A largely nonpolar protein surface with polar and charged groups scattered around it poses a problem of fit: a binder has to cover the hydrocarbon without stranding those groups away from water. The site studied here was such a surface, on a peptidoglycan recognition protein family domain-containing protein from an Acidobacteriota bacterium.

Target sequence: MFKPEIIILHHSLTDDSKTVSWNAIRQYHTNTNGWSGIGYHFGIELVGDHYEILTGRMMNEQGAHTHDHNHNTLGICFIGNYDDSDVPPEMWQLGVKFVASLCQMLNIDNRYVLGHRDFTTIKSCPGEKFSVIGFRTDVQVLMH

Starting minibinder, 64 residues: NELYEELKRRVKRFRRFRRVFEMFLSYALSVAEKGDEEEFEEILRRLKRSVDAFERNGWGEEDR

The two are predicted to dock like this:
Amino acid sequence: MFKPEIIILHHSLTDDSKTVSWNAIRQYHTNTNGWSGIGYHFGIELVGDHYEILTGRMMNEQGAHTHDHNHNTLGICFIGNYDDSDVPPEMWQLGVKFVASLCQMLNIDNRYVLGHRDFTTIKSCPGEKFSVIGFRTDVQVLMH
Amino acid sequence: NELYEELKRRVKRFRRFRRVFEMFLSYALSVAEKGDEEEFEEILRRLKRSVDAFERNGWGEEDR
């Protein structure tokens, strides 16, 4: 049974430095990669005038978001390019609240809230301006 | 189950997190349907801690 022990943060930057929507990612993963669904478990995206939490794979299903590290990890994609832009405050706060709730519900220590770049040297994901340490610290504060 | 029904009622007051909490409730039911009652109750207890924390911090009143 898949049991997540780590949360991995991503952003949706393409190779041509353009952002893609959650729906575009799902289409790419299903149509081009041939997967049964989007590889992430959750996404955060601006929908109209507010940020929404979007659901992909079930929490009891293995994802496809981090090469060689999908077997015990949840993938959360922050829609946007955070190499070039700061994470908007509303998105950041929603993400911190959501991740804190996941850690509590799944009994994951906040020290295991990591970025994609912690697993590879060739990516800046979730973005150079996305402070993984800062995010993890804010999660810890909310859990206490 | 009394805790399940309590949480089902309480999560309706959330706006952006309602669907997320309802997904956790559905996941818990799927565990119970497979016969793992201890894990079902543990999931519910963990969910209650999250809902309590959201209510304590005023996050259940977003967009009111």

Binder helix 2 lay across target residues including F42, I53, M59, L94, F98 and M105, while helices 3 and 4 met the target around K97, S101 and M105. All structures were predicted, and all binding changes came from a computational model's assessment of those interfaces, not from measurement. Each mutant was made from the best design so far, called the incumbent, and compared with it.

## Mutant 1: position 59

The change of W to Y at position 59 was predicted to be neutral. In binder helix 4, both rings packed against target K97 and L142, and the mutant added a contact between binder R16 and target L94. The smaller aromatic ring apparently covered this patch about as well as the indole. The starting design remained the incumbent.

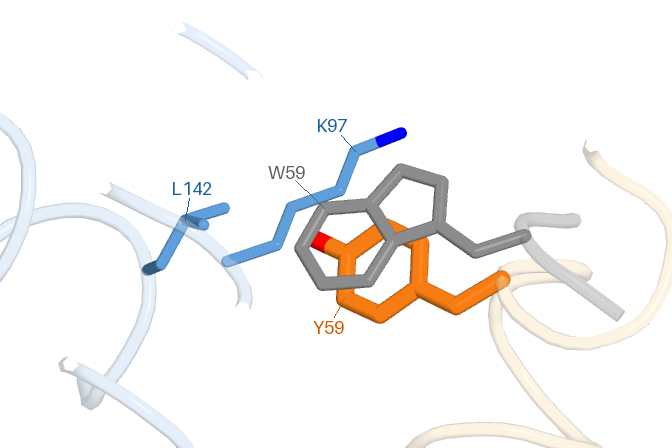
W to Y at binder position 59, with the old side chain in gray, the new one in orange, and target K97 and L142 in blue. Dashes in these pictures mark polar contacts in a single prediction; the discussion ignores those that don't recur across predictions.

## Mutant 2: position 24

The calculation strongly disfavored F to E at position 24, and the change was dropped. Binder F24, in helix 2, had rested among target M59, L102 and M105, whereas the mutant could not be placed reliably. Burying a carboxylate among these nonpolar side chains probably cost hydration with nothing to compensate.

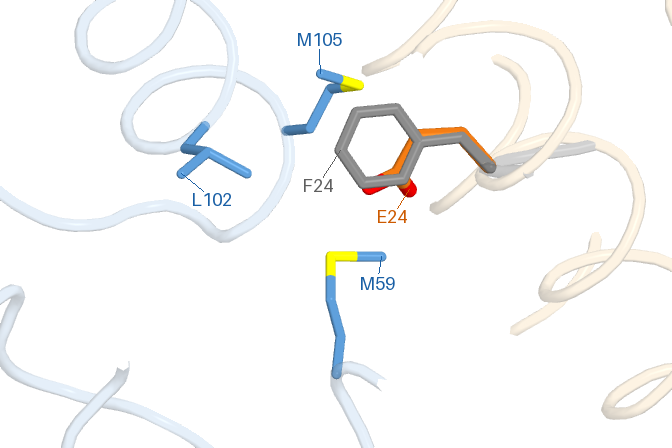
F to E at position 24, overlaid on the incumbent's pose, with target M59, L102 and M105.

## Mutant 3: position 17

With F to V at position 17, the binder underperformed in silico, so F17 stayed. This helix 2 ring had contacted target I53, L94, K97 and F98, and the mutant gave no dependable binding geometry. Valine is also hydrophobic, but it likely lacked the reach to span those residues.

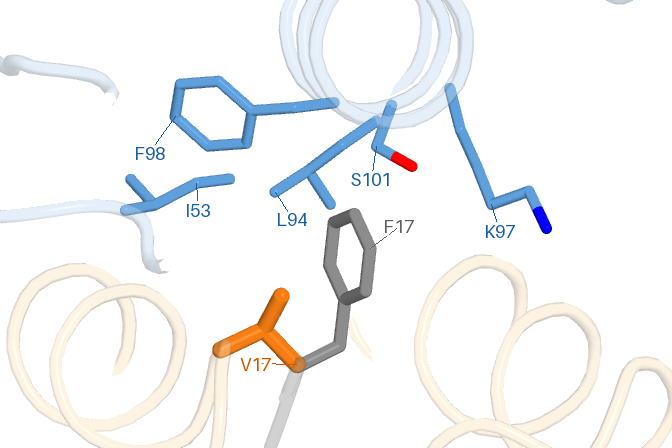
F to V at position 17, with target I53, L94, K97, F98 and S101.

## Mutant 4: position 19

Changing R to I at position 19 was predicted to be deleterious, and R19 was kept. This helix 2 arginine had only grazed target I53 and T55, yet the mutant's placement was uncertain. Such marginal contacts did not explain the loss.

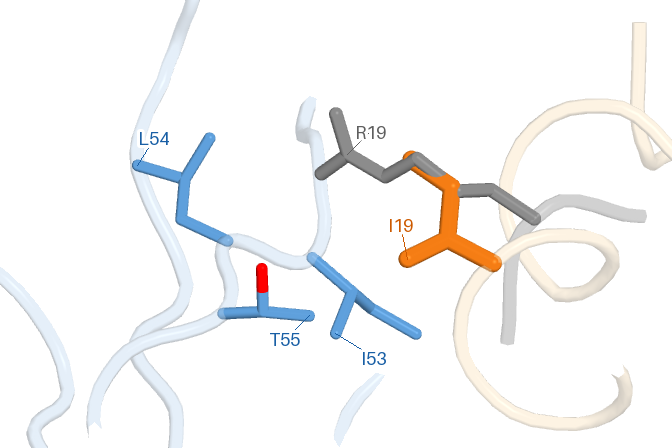
R to I at position 19, beside target I53, L54 and T55.

## Mutant 5: position 20

V to K at position 20 was disfavored by the calculation and set aside. Binder V20, in helix 2, had sat against target I53 and F98, and no reliable pose emerged with lysine. A long, charged side chain was presumably a poor match for a nonpolar spot that accommodated compact valine.

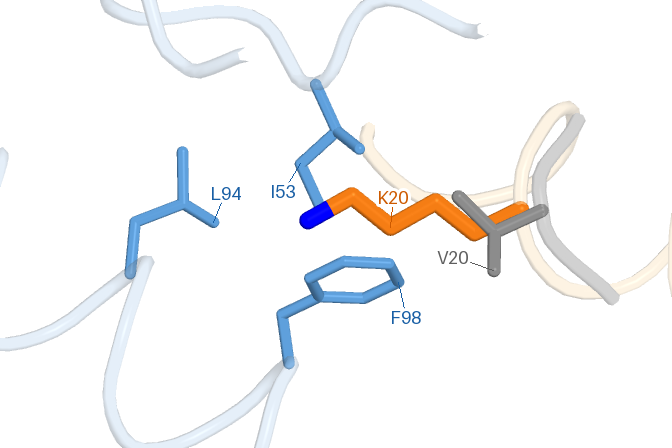
V to K at position 20, overlaid on the incumbent's pose, with target I53, L94 and F98.

## Mutant 6: position 16

The mutant with R to L at position 16 matched the incumbent in silico and did not replace it. Binder R16, in the loop before helix 2, had brushed target H50, Y51, E90 and L94. Leucine packed against target E52, which also gained a salt bridge to binder R15. These new contacts brought no clear predicted advantage, perhaps because salt bridges contribute little when water competes for the charges.

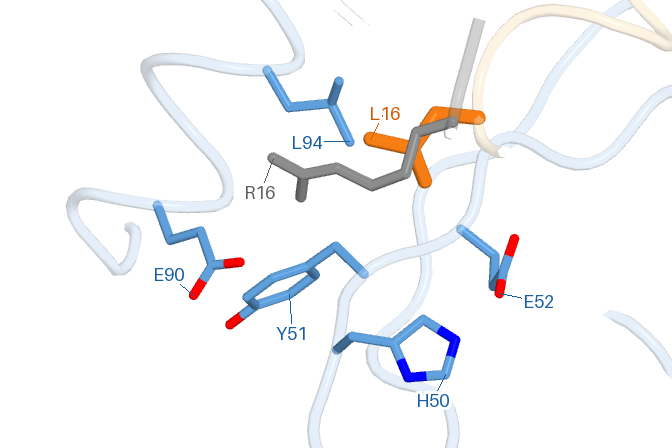
R to L at position 16, with target H50, Y51, E52, E90 and L94.

## Mutant 7: position 17

A deleterious effect was predicted for F to Q at position 17, and phenylalanine was again retained. Its packing against target I53, L94, K97 and F98 gave way to an unresolved pose. Together with the valine result, this suggested that the position needed both bulk and nonpolar character.

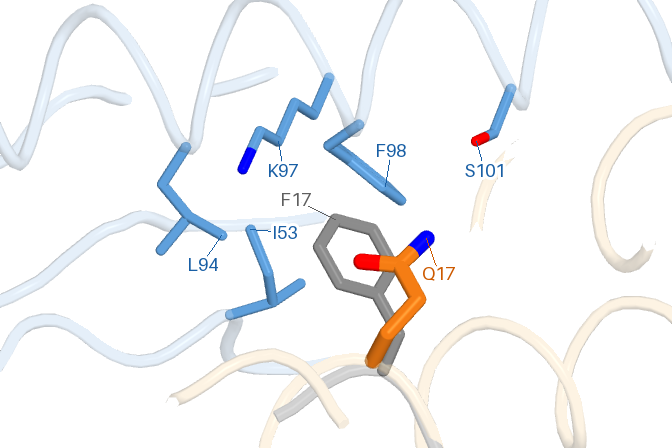
F to Q at position 17, among target I53, L94, K97, F98 and S101.

## Mutant 8: position 27

Y to Q at position 27 underperformed in silico and was not carried forward. The tyrosine, in binder helix 2, had lain against target N60, while the mutant had no well-defined placement. Glutamine can form hydrogen bonds, but it may have been unable to replace the broad, rigid face of the ring.

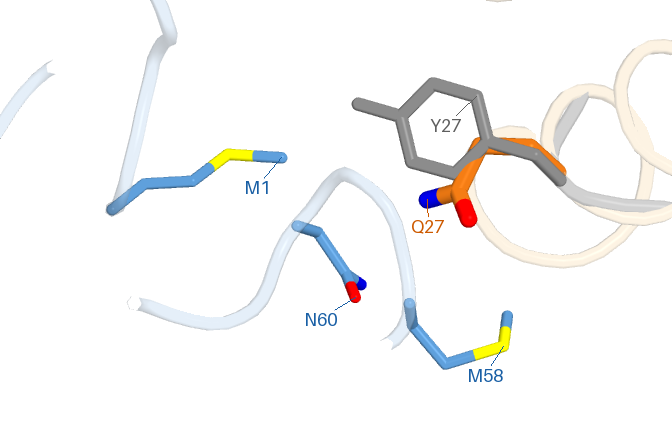
Y to Q at position 27, overlaid on the incumbent's pose, with target M1, M58 and N60.

## Mutant 9: position 31

The calculation favored V to Y at position 31, and this mutant became the incumbent. The valine in binder helix 2 had made no persistent target contact, and tyrosine only just reached target K3. Elsewhere, binder R16 gained packing on target L94, and binder Y27 and I43 met target M105 while binder L47 lost contact with it. The benefit may therefore have come from a resettling of the interface more than from the new ring's own contact.

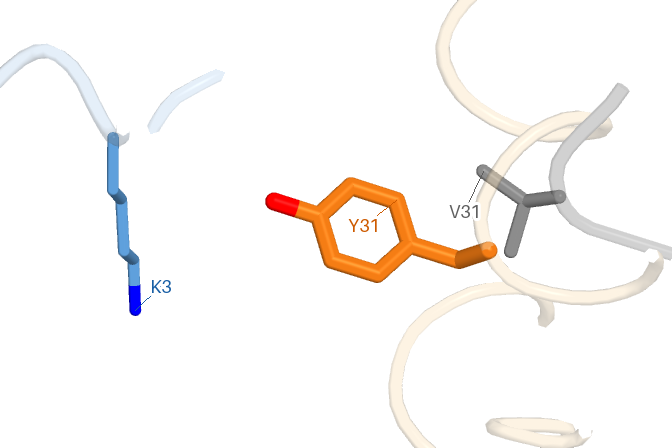
V to Y at position 31, with target K3.

## Mutant 10: position 24

F to Y at position 24 was predicted to be strongly deleterious and was rejected. In the incumbent, binder F24 touched target M59, S101, L102 and M105, but with tyrosine the complex was no longer confidently modelled. The only addition was a hydroxyl group, which suggested that this pocket lacked either room or a suitable hydrogen-bond partner at the ring's tip.

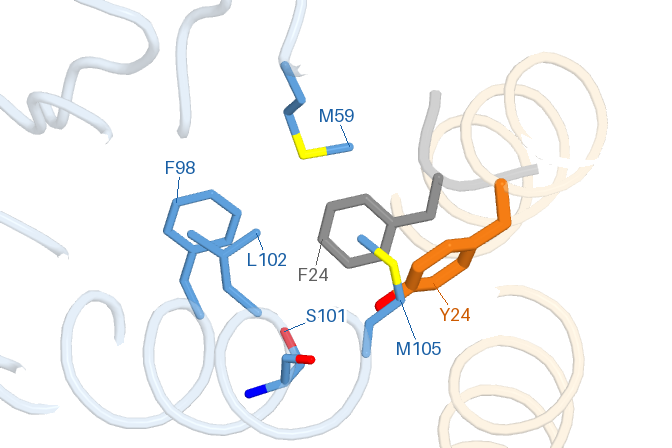
F to Y at position 24, overlaid on the incumbent's pose, with target M59, F98, S101, L102 and M105.

## Mutant 11: position 43

The mutant carrying I to L at position 43 outperformed the incumbent in silico and succeeded it. In binder helix 3, isoleucine had packed against target M105, which leucine merely skimmed. New contacts joined binder F21 to target M105, binder M23 to target M58, and binder F24 to target L106. Those of binder F24, Y27 and R46 with target L102, M105 and Q104, respectively, disappeared. Leucine's different branching may have let the helices settle more favorably, although no single contact accounted for the gain.

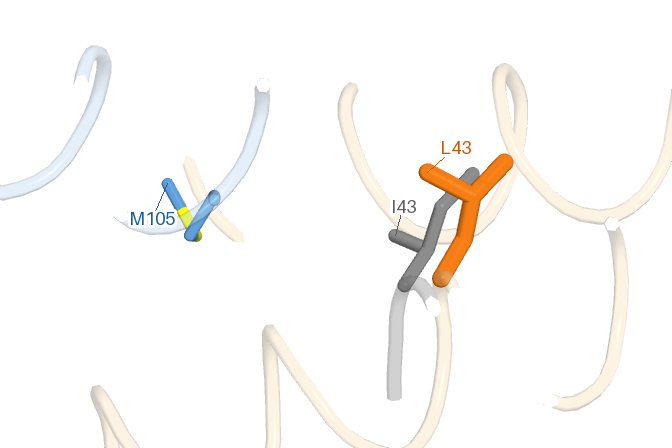
I to L at position 43, beside target M105.

## Mutant 12: position 54

Changing F to L at position 54 was heavily disfavored by the calculation, so F54 remained. This helix 3 ring had rested on target S101, whereas leucine held no steady contact. Binder V20 also lost target I53, and binder M23 lost target M59. The ring may thus have braced the binder in a way that kept helix 2 seated.

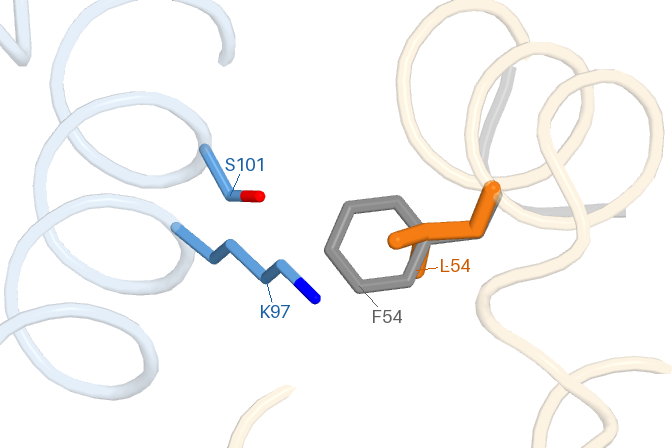
F to L at position 54, with target K97 and S101.

## Mutant 13: position 27

Y to D at position 27 underperformed by a wide margin in silico and was discarded. Binder Y27 by now packed against target P4, M59, N60 and L106, and the mutant could not be positioned with confidence. Like glutamine, aspartate removed the ring, and it probably added the cost of a charge near nonpolar groups.

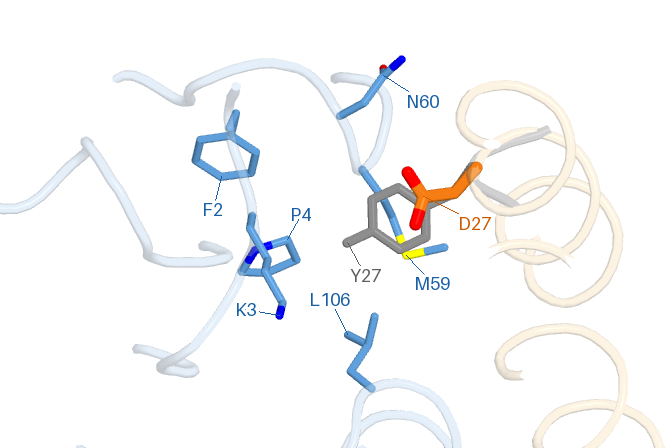
Y to D at position 27, overlaid on the incumbent's pose, with target F2, K3, P4, M59, N60 and L106.

## Mutant 14: position 23

The calculation was indifferent to M to Q at position 23, leaving the incumbent in place. Binder M23, in helix 2, had contacted target F42, T55, M58 and M59. Glutamine kept all but T55 and formed a hydrogen bond to the target M59 backbone. That bond may have roughly offset the lost packing and the cost of removing water from an amide.

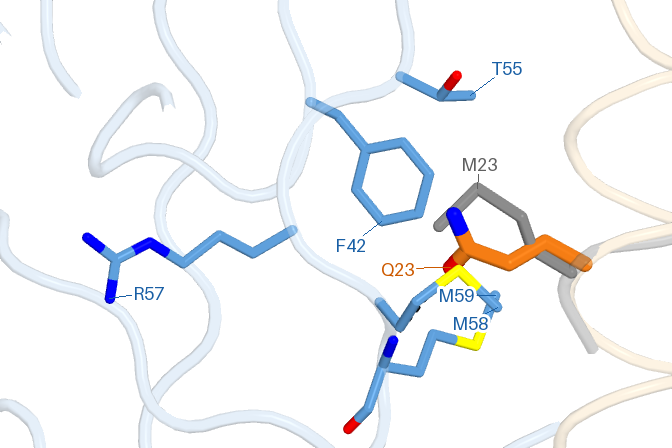
M to Q at position 23, with target F42, T55, R57, M58 and M59.

## Mutant 15: position 23

M to N at position 23 was predicted to be beneficial and entered the incumbent. Asparagine gave up methionine's contacts with target F42 and T55, kept those with M58 and M59, and hydrogen-bonded to the M59 backbone. Since glutamine had also bonded to that backbone without benefit, the bond alone was not a sufficient explanation. The shorter amide may have reached it with better geometry or less loss of flexibility.

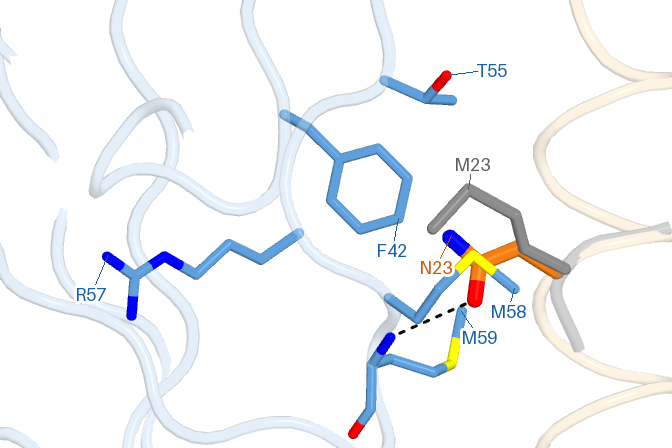
M to N at position 23, with target F42, T55, R57, M58 and M59.

## Mutant 16: position 24

Repeated on the updated incumbent, F to Y at position 24 was again strongly disfavored by the calculation and dropped. Binder F24 now lay against target M59, M105 and L106, and tyrosine once more left the pose in doubt. The apparent intolerance of a hydroxyl thus persisted after the changes at binder positions 23 and 43.

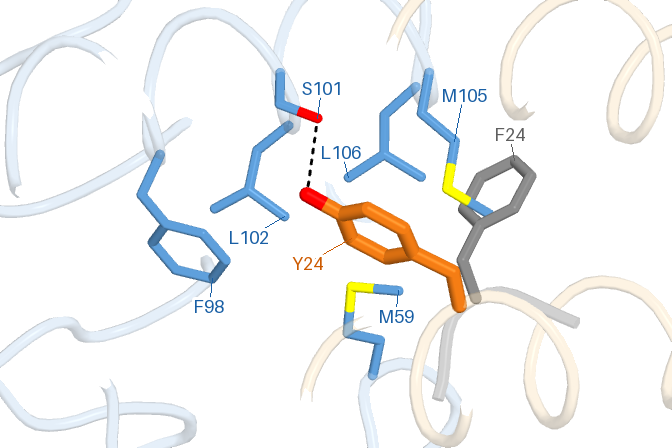
F to Y at position 24, among target M59, F98, S101, L102, M105 and L106.

## Mutant 17: position 50

With S to V at position 50, the mutant outperformed the incumbent in silico and took its place. The serine in binder helix 3 had touched target M105, and valine packed against both Q104 and M105. Exchanging a small polar side chain for a branched hydrocarbon likely gave the target methionine a better-matched neighbor and widened the covered surface.

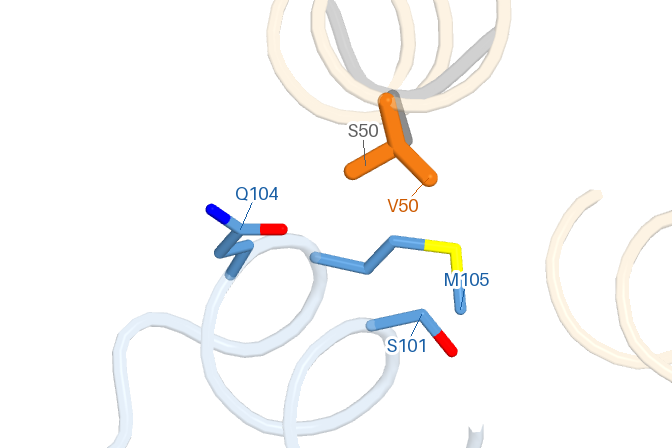
S to V at position 50, with target S101, Q104 and M105.

## Mutant 18: position 17

The prediction for F to R at position 17 was deleterious, and the incumbent stood. Arginine kept target I53 and L94 and hydrogen-bonded to the target Y51 backbone, but it lost K97 and F98. Binder R16, F24 and L43 gained contacts with target H50, L102 and M105, respectively. Meanwhile, binder R15 lost its hydrogen bond to target H50 and its salt bridge to target E52, and binder V20 lost target F42. As with valine and glutamine, removal of the large nonpolar ring seemed to dominate.

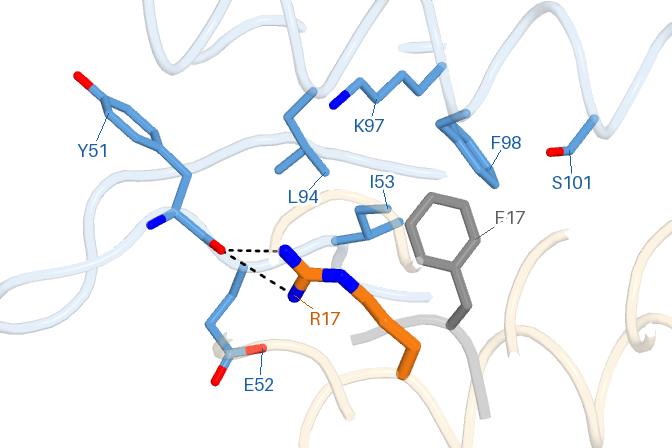
F to R at position 17, with target Y51, E52, I53, L94, K97, F98 and S101.

## Mutant 19: position 34

K to R at position 34 was predicted to be neutral and was not adopted. Either side chain extended from binder helix 2 to pack against target M1. Both are long and positively charged, and the contact apparently did not discriminate between them.

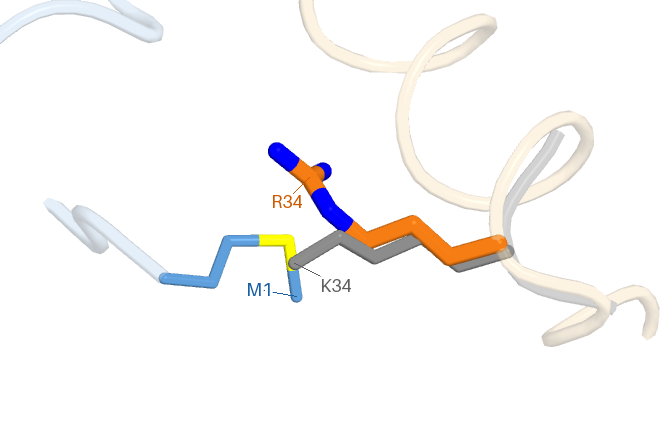
K to R at position 34, beside target M1.

## The final design and the target's preferences

The best design was mutant 17, which combined V to Y at position 31, I to L at position 43, M to N at position 23 and S to V at position 50. It far outperformed the start in silico, and its interface was predicted with confidence.

Final sequence: NELYEELKRRVKRFRRFRRVFENFLSYALSYAEKGDEEEFEELLRRLKRVVDAFERNGWGEEDR

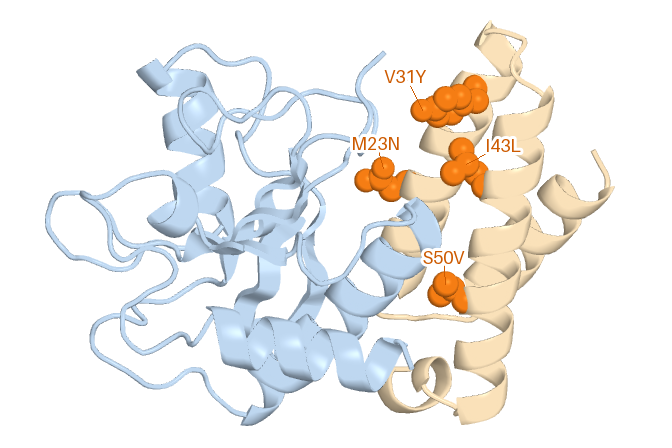
The final complex, with the target in pale blue, the binder in pale orange, and side chains that differ from the start as orange spheres.

The predictions favored a binder with an aromatic, largely nonpolar face on helix 2. Binder F17 covered target I53, L94, K97 and F98, with compact binder V20 beside it on target F42, I53 and F98. Binder F24 met target M59, M105 and L106, and binder Y27 spread over target P4, M59, N60 and L106. On helix 3, the calculation preferred phenylalanine at position 54 against target K97 and S101, and valine at position 50 against target Q104 and M105.

Around this core, the predictions favored a short amide at binder position 23, hydrogen-bonded to the target M59 backbone. They also favored leucine at position 43 and tyrosine at position 31, which ended up against target M1, though both may have acted indirectly. Binder positions 16, 34 and 59 each tolerated the one alternative tested.

The changes to avoid, by these predictions, were loss of the ring at binder positions 17, 24, 27 or 54, charged side chains at positions 17, 20, 24 or 27, and even an added hydroxyl at position 24. Binder R19 was also better kept than replaced by isoleucine, for reasons its contacts did not reveal.